Designing a minibinder against bacterial phosphopantetheine adenylyltransferase

Target sequence: MGQHTFIRAVYAGTFDPMTLGHEDLVRRACGLFDEVVVAVADSRPKRPLFTLEERVEMAQASLARFERVVVVGFSGLLADFVRSRQARALIRGLRAVSDFDFEFQMAGMNRRLQPEVETLFLTPAEQYLFISSTMIREIAGLGGEVSEFVNPLVHQRLLDKLKAVG

Starting binder: DAEKIFKKFYKELRKAKSEEEKEKVIRKYAKKLGIDKEMTDAILKSFRENGLDPLFVLVIIWNEYAVLNDQ

Co-folded model of the target and the binder:
Amino acid sequence: MGQHTFIRAVYAGTFDPMTLGHEDLVRRACGLFDEVVVAVADSRPKRPLFTLEERVEMAQASLARFERVVVVGFSGLLADFVRSRQARALIRGLRAVSDFDFEFQMAGMNRRLQPEVETLFLTPAEQYLFISSTMIREIAGLGGEVSEFVNPLVHQRLLDKLKAVG
Amino acid sequence: DAEKIFKKFYKELRKAKSEEEKEKVIRKYAKKLGIDKEMTDAILKSFRENGLDPLFVLVIIWNEYAVLNDQ
Repeated sequence: MGQHTFIRAVYAGTFDPMTLGHEDLVRRACGLFDEVVVAVADSRPKRPLFTLEERVEMAQASLARFERVVVVGFSGLLADFVRSRQARALIRGLRAVSDFDFEFQMAGMNRRLQPEVETLFLTPAEQYLFISSTMIREIAGLGGEVSEFVNPLVHQRLLDKLKAVG
Repeated sequence: DAEKIFKKFYKELRKAKSEEEKEKVIRKYAKKLGIDKEMTDAILKSFRENGLDPLFVLVIIWNEYAVLNDQ
């Protein structure tokens, strides 16, 4: 094997907000790919706590130390975005509550949708297996402590947003 | 419980005989999964452009669901 092919991966989500679990997955992906595109979905139907611009900014700040990371907001179908970036991999995070058998079947079927894109499953570090952005928003909204699960910038923005809303 | 919803979706989609019935099933289940009308319209356009393949649309909707729920 005497040549290196540039390999781009997409890691997509709402990231409302980005957690340390998401950061850990990106860190792991950077060890495998030449570029990791962190694709922040508009996700308007979920009525995110943060705007798309805010979520992109928080992700950029959270991931600033990673040289191979590009953070981009997007709207529309994920498949179209992946194609537009000429990505060869779609990264999926698996948490403790994920149904791996179903995820595995969906990954296999994705070849029908995008035959040149492989689905890769990554798991976050053990301390992040049970957290989600939804849980973080809910706990913080009730006045609970979440500083262990988010970047310090994200934590401050979360507190500021909840004070303004509330 | 998403797996249960997707299994029912695929079963109903396979039973639909006309394009119109298939689109009704897709709209029904996209709504159940929190996918809005604008996104559903994009999914249906892709479905029609790709030969009305039930597996194709199942995967598209799964990918959108996964993005909404941060994996």

Every structure and binding effect described here is computed rather than measured.

Are the binder mutations Phe6Trp and Gln71Glu good or bad for predicted binding? Bad, compared with the template, meaning the best design so far, here the starting binder. Trp6 rests against target Phe102 as Phe6 did. Glu71 gives up a backbone hydrogen bond to target Gly93 for a salt bridge to Lys46 and hydrogen bonds to His22, Ser133 and Thr134. Meanwhile, binder Glu3 and Leu58 lose touch with target Phe102 and Met106, so the new polar contacts may not repay the lost packing.

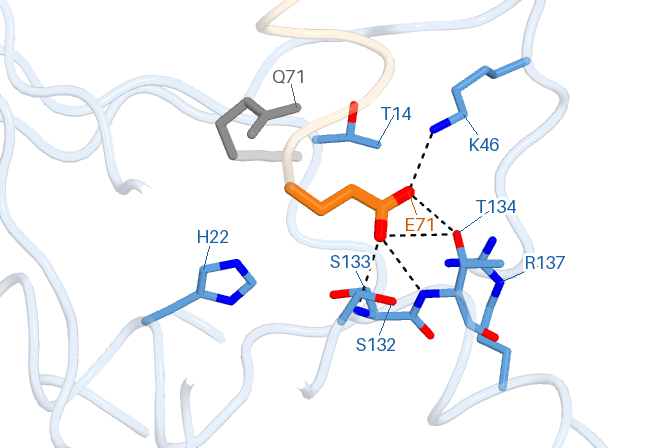
Gln71Glu near target His22, Lys46, Ser133 and Thr134, with the old binder laid onto the new pose, the old side chain gray, the new one orange and target residues blue. These views use one predicted model apiece and draw its polar contacts as dashes; the text follows the consensus of the predictions, so the two can differ.

Is the Ala42Asp and Ile43Asn variant predicted to bind more strongly or more weakly than the template? More weakly. Both original residues, in the binder's third helix, lie against target Leu77. Asn43 still reaches it, but Asp42 finds no steady partner. Polar side chains probably make a poor cover for this exposed leucine.

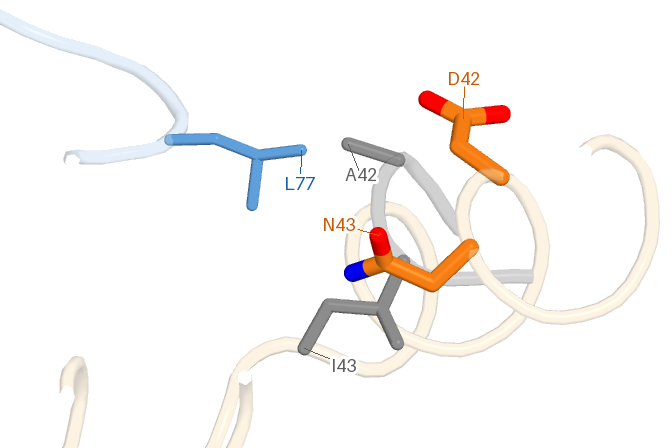
Ala42Asp and Ile43Asn beside target Leu77.

Would Glu3Arg with Trp62Met tighten or loosen the modelled grip on the target? Loosen it. Arg3 removes a charge repulsion with target Asp99 and bonds to the backbone of Ser98, though it leaves Phe102. In the binder's fourth helix, Trp62 spans target Arg92, Phe102, Glu103 and Met106, and hydrogen-bonds to Glu103. Met62 keeps only Phe102 and Met106. Losing the broad ring and its hydrogen-bond donor is the likelier cost.

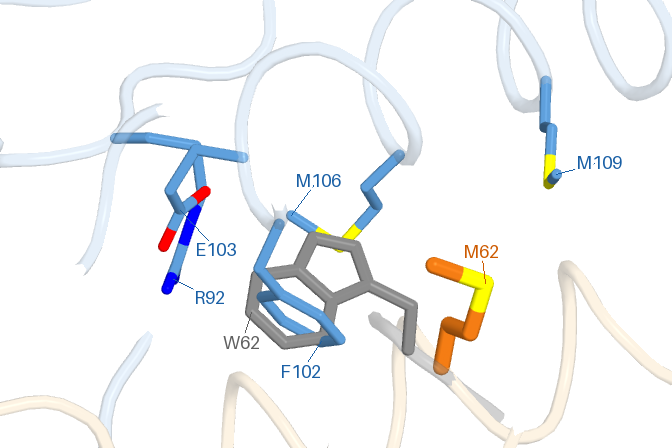
Trp62Met among target Arg92, Phe102, Glu103 and Met106.

Does the Val67Phe and Asn69His variant enhance predicted binding? No, it reduces binding greatly, leaving no reliable model of the complex. In the template, binder Val67 sits against target Gly13 and hydrogen-bonds to Thr14 through its backbone, while Asn69 only grazes the target. A phenyl ring may be too large so near the target's main chain, although His69 could also contribute.

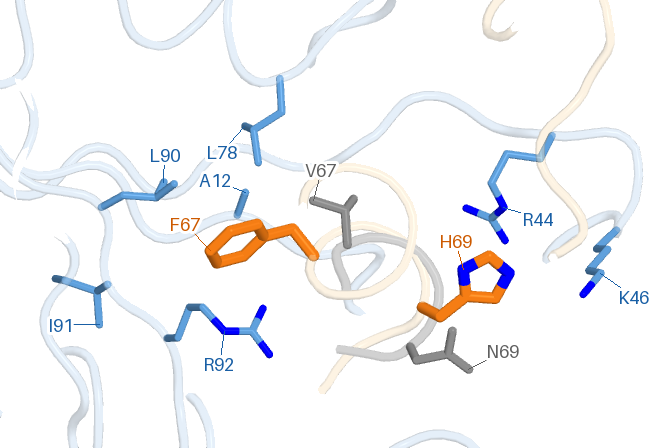
Val67Phe and Asn69His near target Ala12, Lys46, Leu78 and Arg92.

Good or bad for computed binding: Glu3Phe with Leu58Phe? Neither, so the template stays. Phe3 lies across target Ser98, Asp99 and Phe102, and Phe58 adds Phe102 to the Met106 contact that leucine made. Elsewhere, binder Lys7 gains a salt bridge to target Asp99, while binder Asp53 loses one to Arg112. The gains and losses seem to cancel.

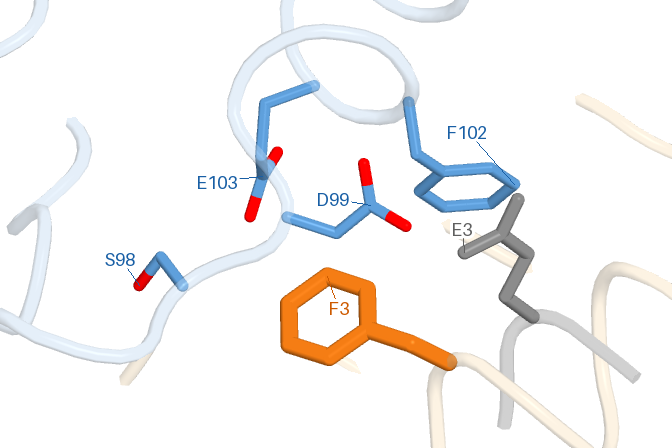
Glu3Phe beside target Ser98, Asp99 and Phe102.

Is the Glu3Asn and Ala66Asn variant expected to be a stronger or weaker binder than the template? Neither, it is about on par. Neutral Asn3 touches target Asp99 without repelling it but leaves Phe102, and Asn66 leans on target Arg92, which alanine hardly reached. Salt bridges to target Arg44 and Arg112 disappear, perhaps offsetting any benefit.

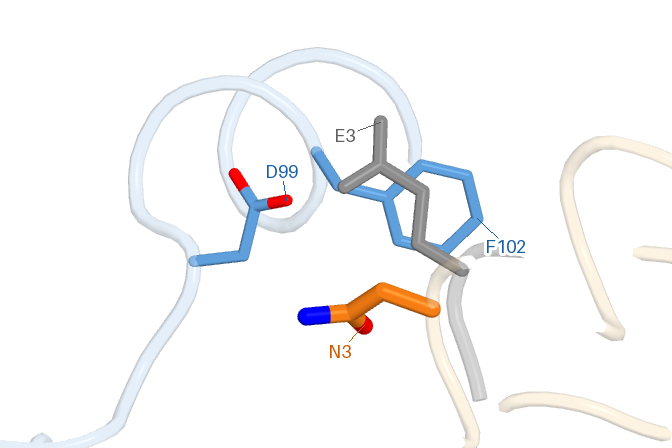
Glu3Asn near target Asp99 and Phe102.

Would Trp62Thr with Asp70His tighten or loosen the predicted hold? Loosen it severely, and the binder can no longer be placed with confidence. Threonine is too short to cover the patch around target Phe102 and Met106 as Trp62 does. Histidine removes the carboxylate with which binder Asp70 bonds to the backbone of target Thr14 and Phe15. Either loss could be responsible.

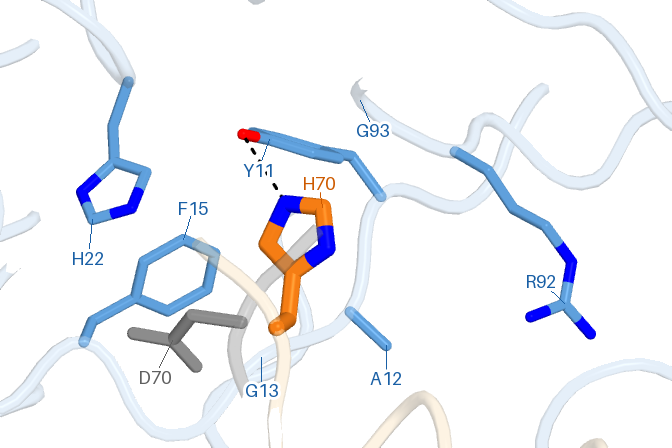
Asp70His near target Gly13, Phe15 and His22.

Does the Glu3Pro and Leu58Tyr variant improve modelled binding? No, binding is essentially unaltered. Pro3 touches target Asp99 instead of Phe102, and Tyr58 reaches Met109 as well as Met106, while salt bridges to target Arg44 and Arg112 drop out. Binder position 3 appears tolerant of very different side chains, and position 58 seems to accept a ring without needing one.

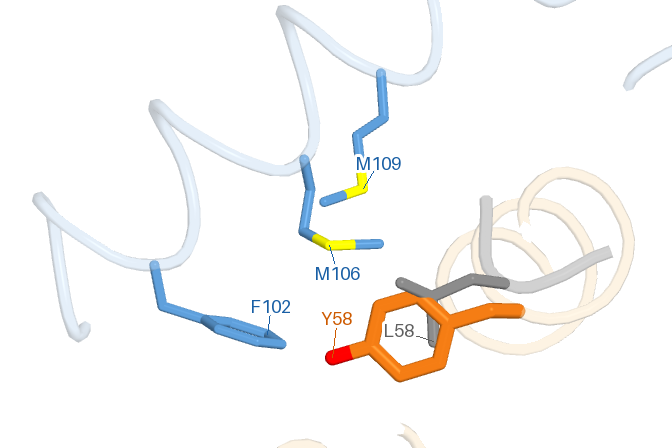
Leu58Tyr beside target Phe102, Met106 and Met109.

Are Ile43Tyr and Val59His good or bad for predicted binding? Very bad, with no dependable binding arrangement emerging. In the template, binder Ile43 meets target Leu77, and Val59 nestles against Met109, Asn110 and Leu113 on a target helix. Both replacements bring larger, partly polar rings, which may crowd surfaces that need to lie close together.

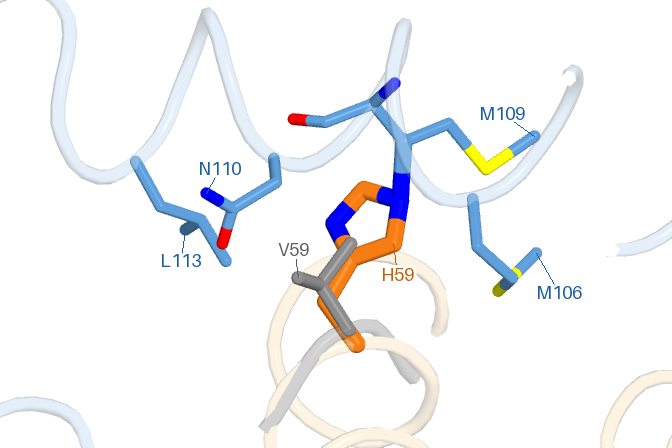
Val59His against target Met106, Met109, Asn110 and Leu113.

Is the Phe56Trp variant a stronger or weaker binder in the prediction? Neither, it roughly matches the template. Binder Phe56 rests on target Leu113, whereas Trp56 only brushes Arg112 and Leu113. Binder Val59 loses its Leu113 contact too. Since this costs so little, close aromatic packing at position 56 is probably dispensable.

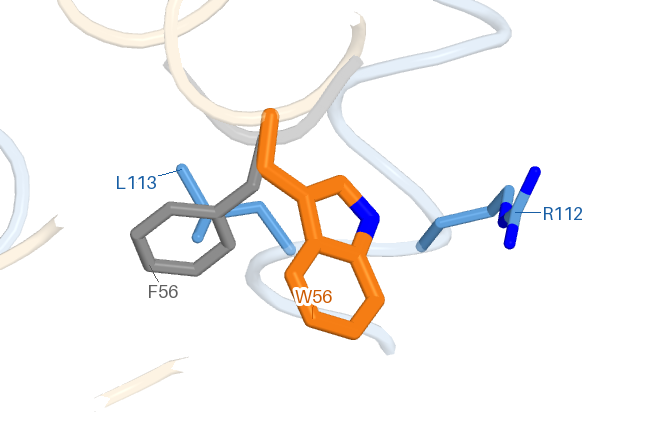
Phe56Trp near target Arg112 and Leu113.

Would Asp70Arg tighten or loosen the computed grip? Loosen it drastically, leaving no trustworthy bound structure. Binder Asp70 tucks against target Gly13 and Thr14 and hydrogen-bonds to the backbone of Thr14 and Phe15. A short, negative side chain suits a loop offering backbone NH groups, and long, positive arginine cannot accept those bonds. This lone mutation marks Asp70 as a likely anchor, consistent with the earlier His70 variant.

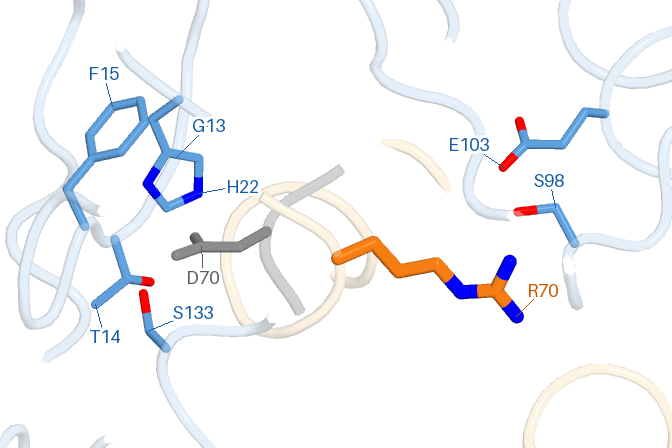
Asp70Arg near target Gly13, Thr14, Phe15 and His22.

Does the Ile60Val and Glu64Leu variant enhance predicted binding? No, it reduces binding sharply, and the model finds no convincing placement. Binder Ile60 touches target Leu113, while Glu64 lies along Leu77 and hydrogen-bonds to the backbone of Leu78. Valine merely shortens the first side chain, but leucine cannot make the second one's hydrogen bond. That makes Glu64Leu the stronger suspect, though it is not tested alone.

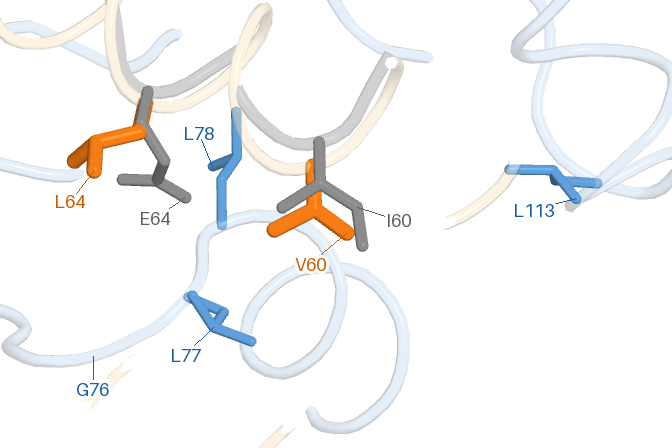
Ile60Val and Glu64Leu near target Leu77, Leu78 and Leu113.

Good or bad for modelled binding: Leu55Asp with Val59Ala? Good, and this variant becomes the template. Asp55 keeps leucine's contacts with target Met109 and Arg112 and adds a salt bridge to that arginine. Ala59 still touches target Met109, Asn110 and Leu113 despite its smaller size. Matching the charge and easing the fit between helices could both help, and their shares cannot be separated.

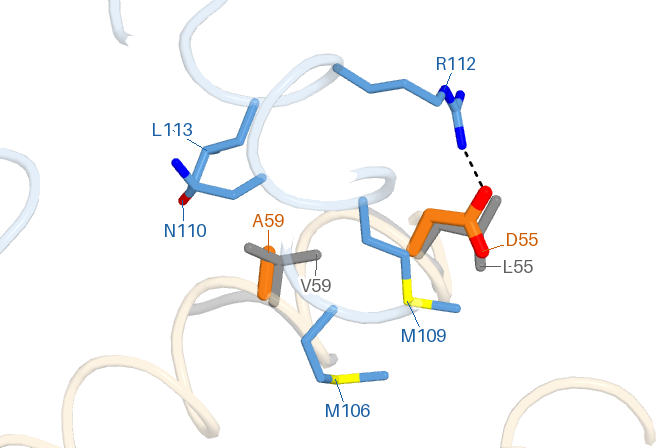
Leu55Asp and Val59Ala facing target Met109, Asn110, Arg112 and Leu113.

Is the Glu38Lys variant predicted to be stronger or weaker than the new template? Neither, the two are about level, and Glu38 stays. Binder Glu38 forms a salt bridge with target Arg44, while Lys38 makes no lasting contact. Even reversing the charge has little effect, which suggests that this bridge contributes little, as is common for pairs exposed to water.

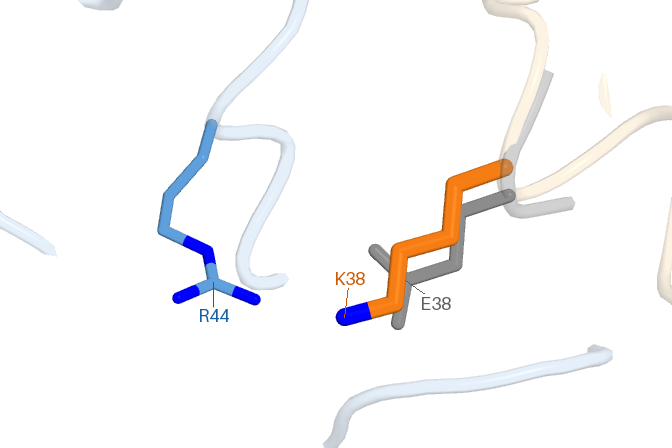
Glu38Lys near target Arg44.

Would Phe56Tyr with Asn63Ser tighten or loosen the expected hold on the target? Loosen it. Tyr56 meets target Arg112 and Leu113 just as Phe56 does in this template. Binder Asn63 touches target Leu78 and hydrogen-bonds to Asn110, whereas the shorter Ser63 gives up both and bonds to Arg92. The changed contacts point to position 63 as the probable cause.

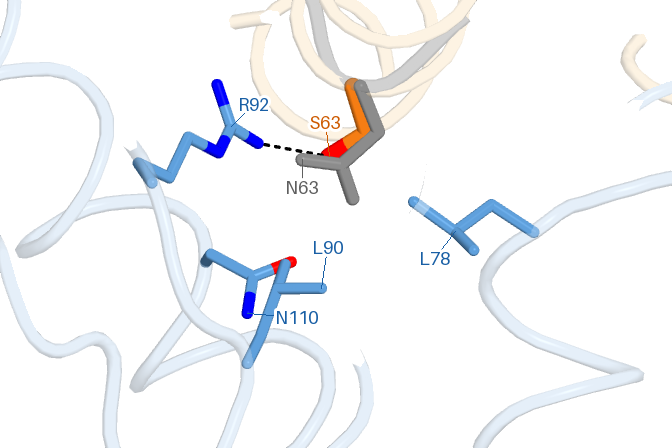
Asn63Ser among target Leu78, Leu90, Arg92 and Asn110.

Does the Ile43Leu and Asn63Gln variant strengthen computed binding? No, it weakens binding by a wide margin. Leu43 settles against target Leu77, which Ile43 only skims in this template. Gln63 keeps the bond to target Asn110 but moves from Leu78 to Leu90. Elsewhere, contacts with target Gly76, Arg112 and His22 are lost. The longer amide may disturb the binder's seating, but the contacts do not fully explain so large a drop.

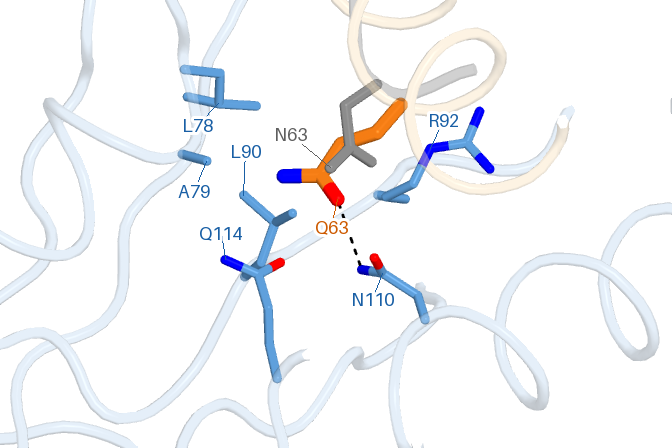
Asn63Gln near target Leu78, Leu90 and Asn110.

Are Trp62Arg and Leu68Ser good or bad for predicted binding? Bad. Arg62 stays on target Phe102 and Met106 and reaches Gln105, but loses the hydrogen bond to Glu103. Ser68 makes only glancing contacts where Leu68 touched target Ser43 and bonded through its backbone to Thr14 and Lys46. The binder shifts, and its Asp70 slips off target Phe15 and His22. Both original side chains may help hold the helix in place.

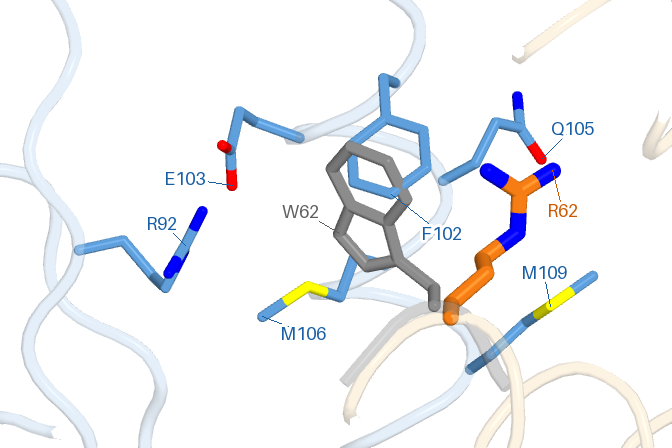
Trp62Arg near target Phe102, Glu103, Gln105 and Met106.

Is the Asp36Thr variant a stronger or weaker binder in the model? Stronger, so it becomes the template, keeping Asp55 and Ala59. Thr36, in a binder loop, touches target Pro45 just as aspartate did. The new contacts arise elsewhere, as binder Glu64 forms a salt bridge with target Arg44 and Leu68 leans against the same arginine. Removing a nearby negative charge may free Arg44 to turn toward these partners.

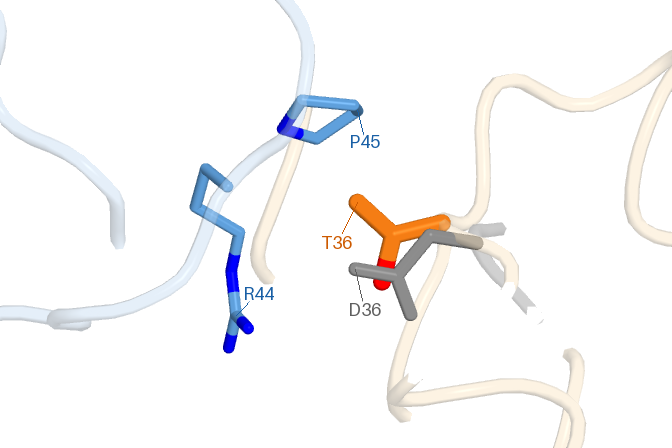
Asp36Thr beside target Arg44 and Pro45.

Would Met39Ile with Phe56Gln tighten or loosen the predicted grip? Tighten it, and both mutations are kept. Ile39 retains methionine's contact with target Gly76 and trades Leu77 for Arg44. Gln56 still touches target Leu113, and it also lies against Arg112 and hydrogen-bonds to its backbone. An amide can satisfy a backbone group as phenylalanine cannot, although the gain could come from either mutation.

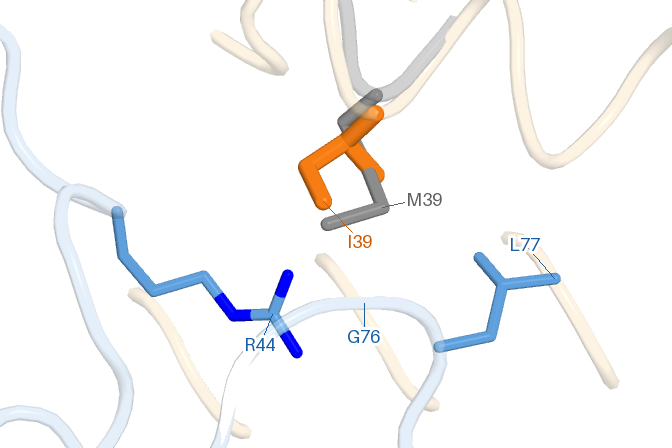
Met39Ile near target Arg44, Gly76 and Leu77.

That variant is the best design overall. It carries Asp36Thr, Met39Ile, Leu55Asp, Phe56Gln and Val59Ala, has a confidently modelled interface, and is predicted to bind far better than the starting binder.

Final binder: DAEKIFKKFYKELRKAKSEEEKEKVIRKYAKKLGITKEITDAILKSFRENGLDPDQVLAIIWNEYAVLNDQ

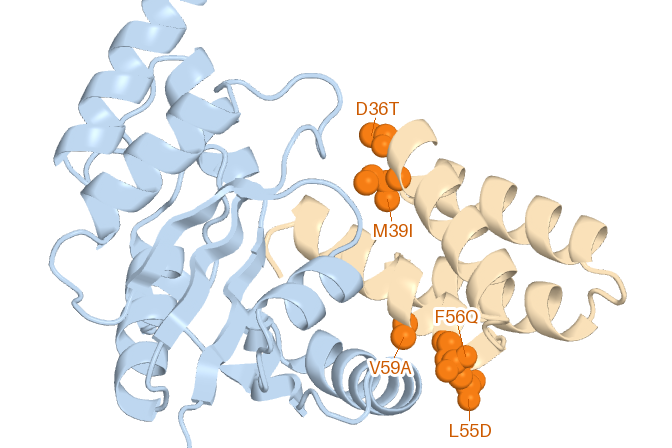
The whole final complex, with the target pale blue, the binder pale orange and the side chains that differ from the start as orange spheres.

The predictions favor an interface carried by the binder's fourth helix and the tail after it. The clearest requirement is a short, acidic side chain at binder position 70, facing the backbone of target Thr14 and Phe15. Evidence from paired mutations also supports a broad tryptophan at 62 over target Phe102, Glu103 and Met106, an asparagine at 63 to reach Asn110, a glutamate at 64 for Arg44 and the Leu78 backbone, and a compact valine at 67 beside Gly13.

Around target Met109, Arg112 and Leu113, the favored binder combination is an acid at 55, an amide at 56 and a small residue at 59. Near target Arg44 and Pro45, the models prefer neutral threonine at binder position 36, with isoleucine at 39 in the best design. Binder positions 3, 38 and 58 appear more forgiving.

Designs fare worse in the predictions when they put rings at binder positions 59 or 67, polar residues opposite target Leu77 at 42 and 43, or replacements at 62, 63, 64 or 70. Most of those warnings come from paired mutations, so the firmest is to avoid arginine in place of Asp70.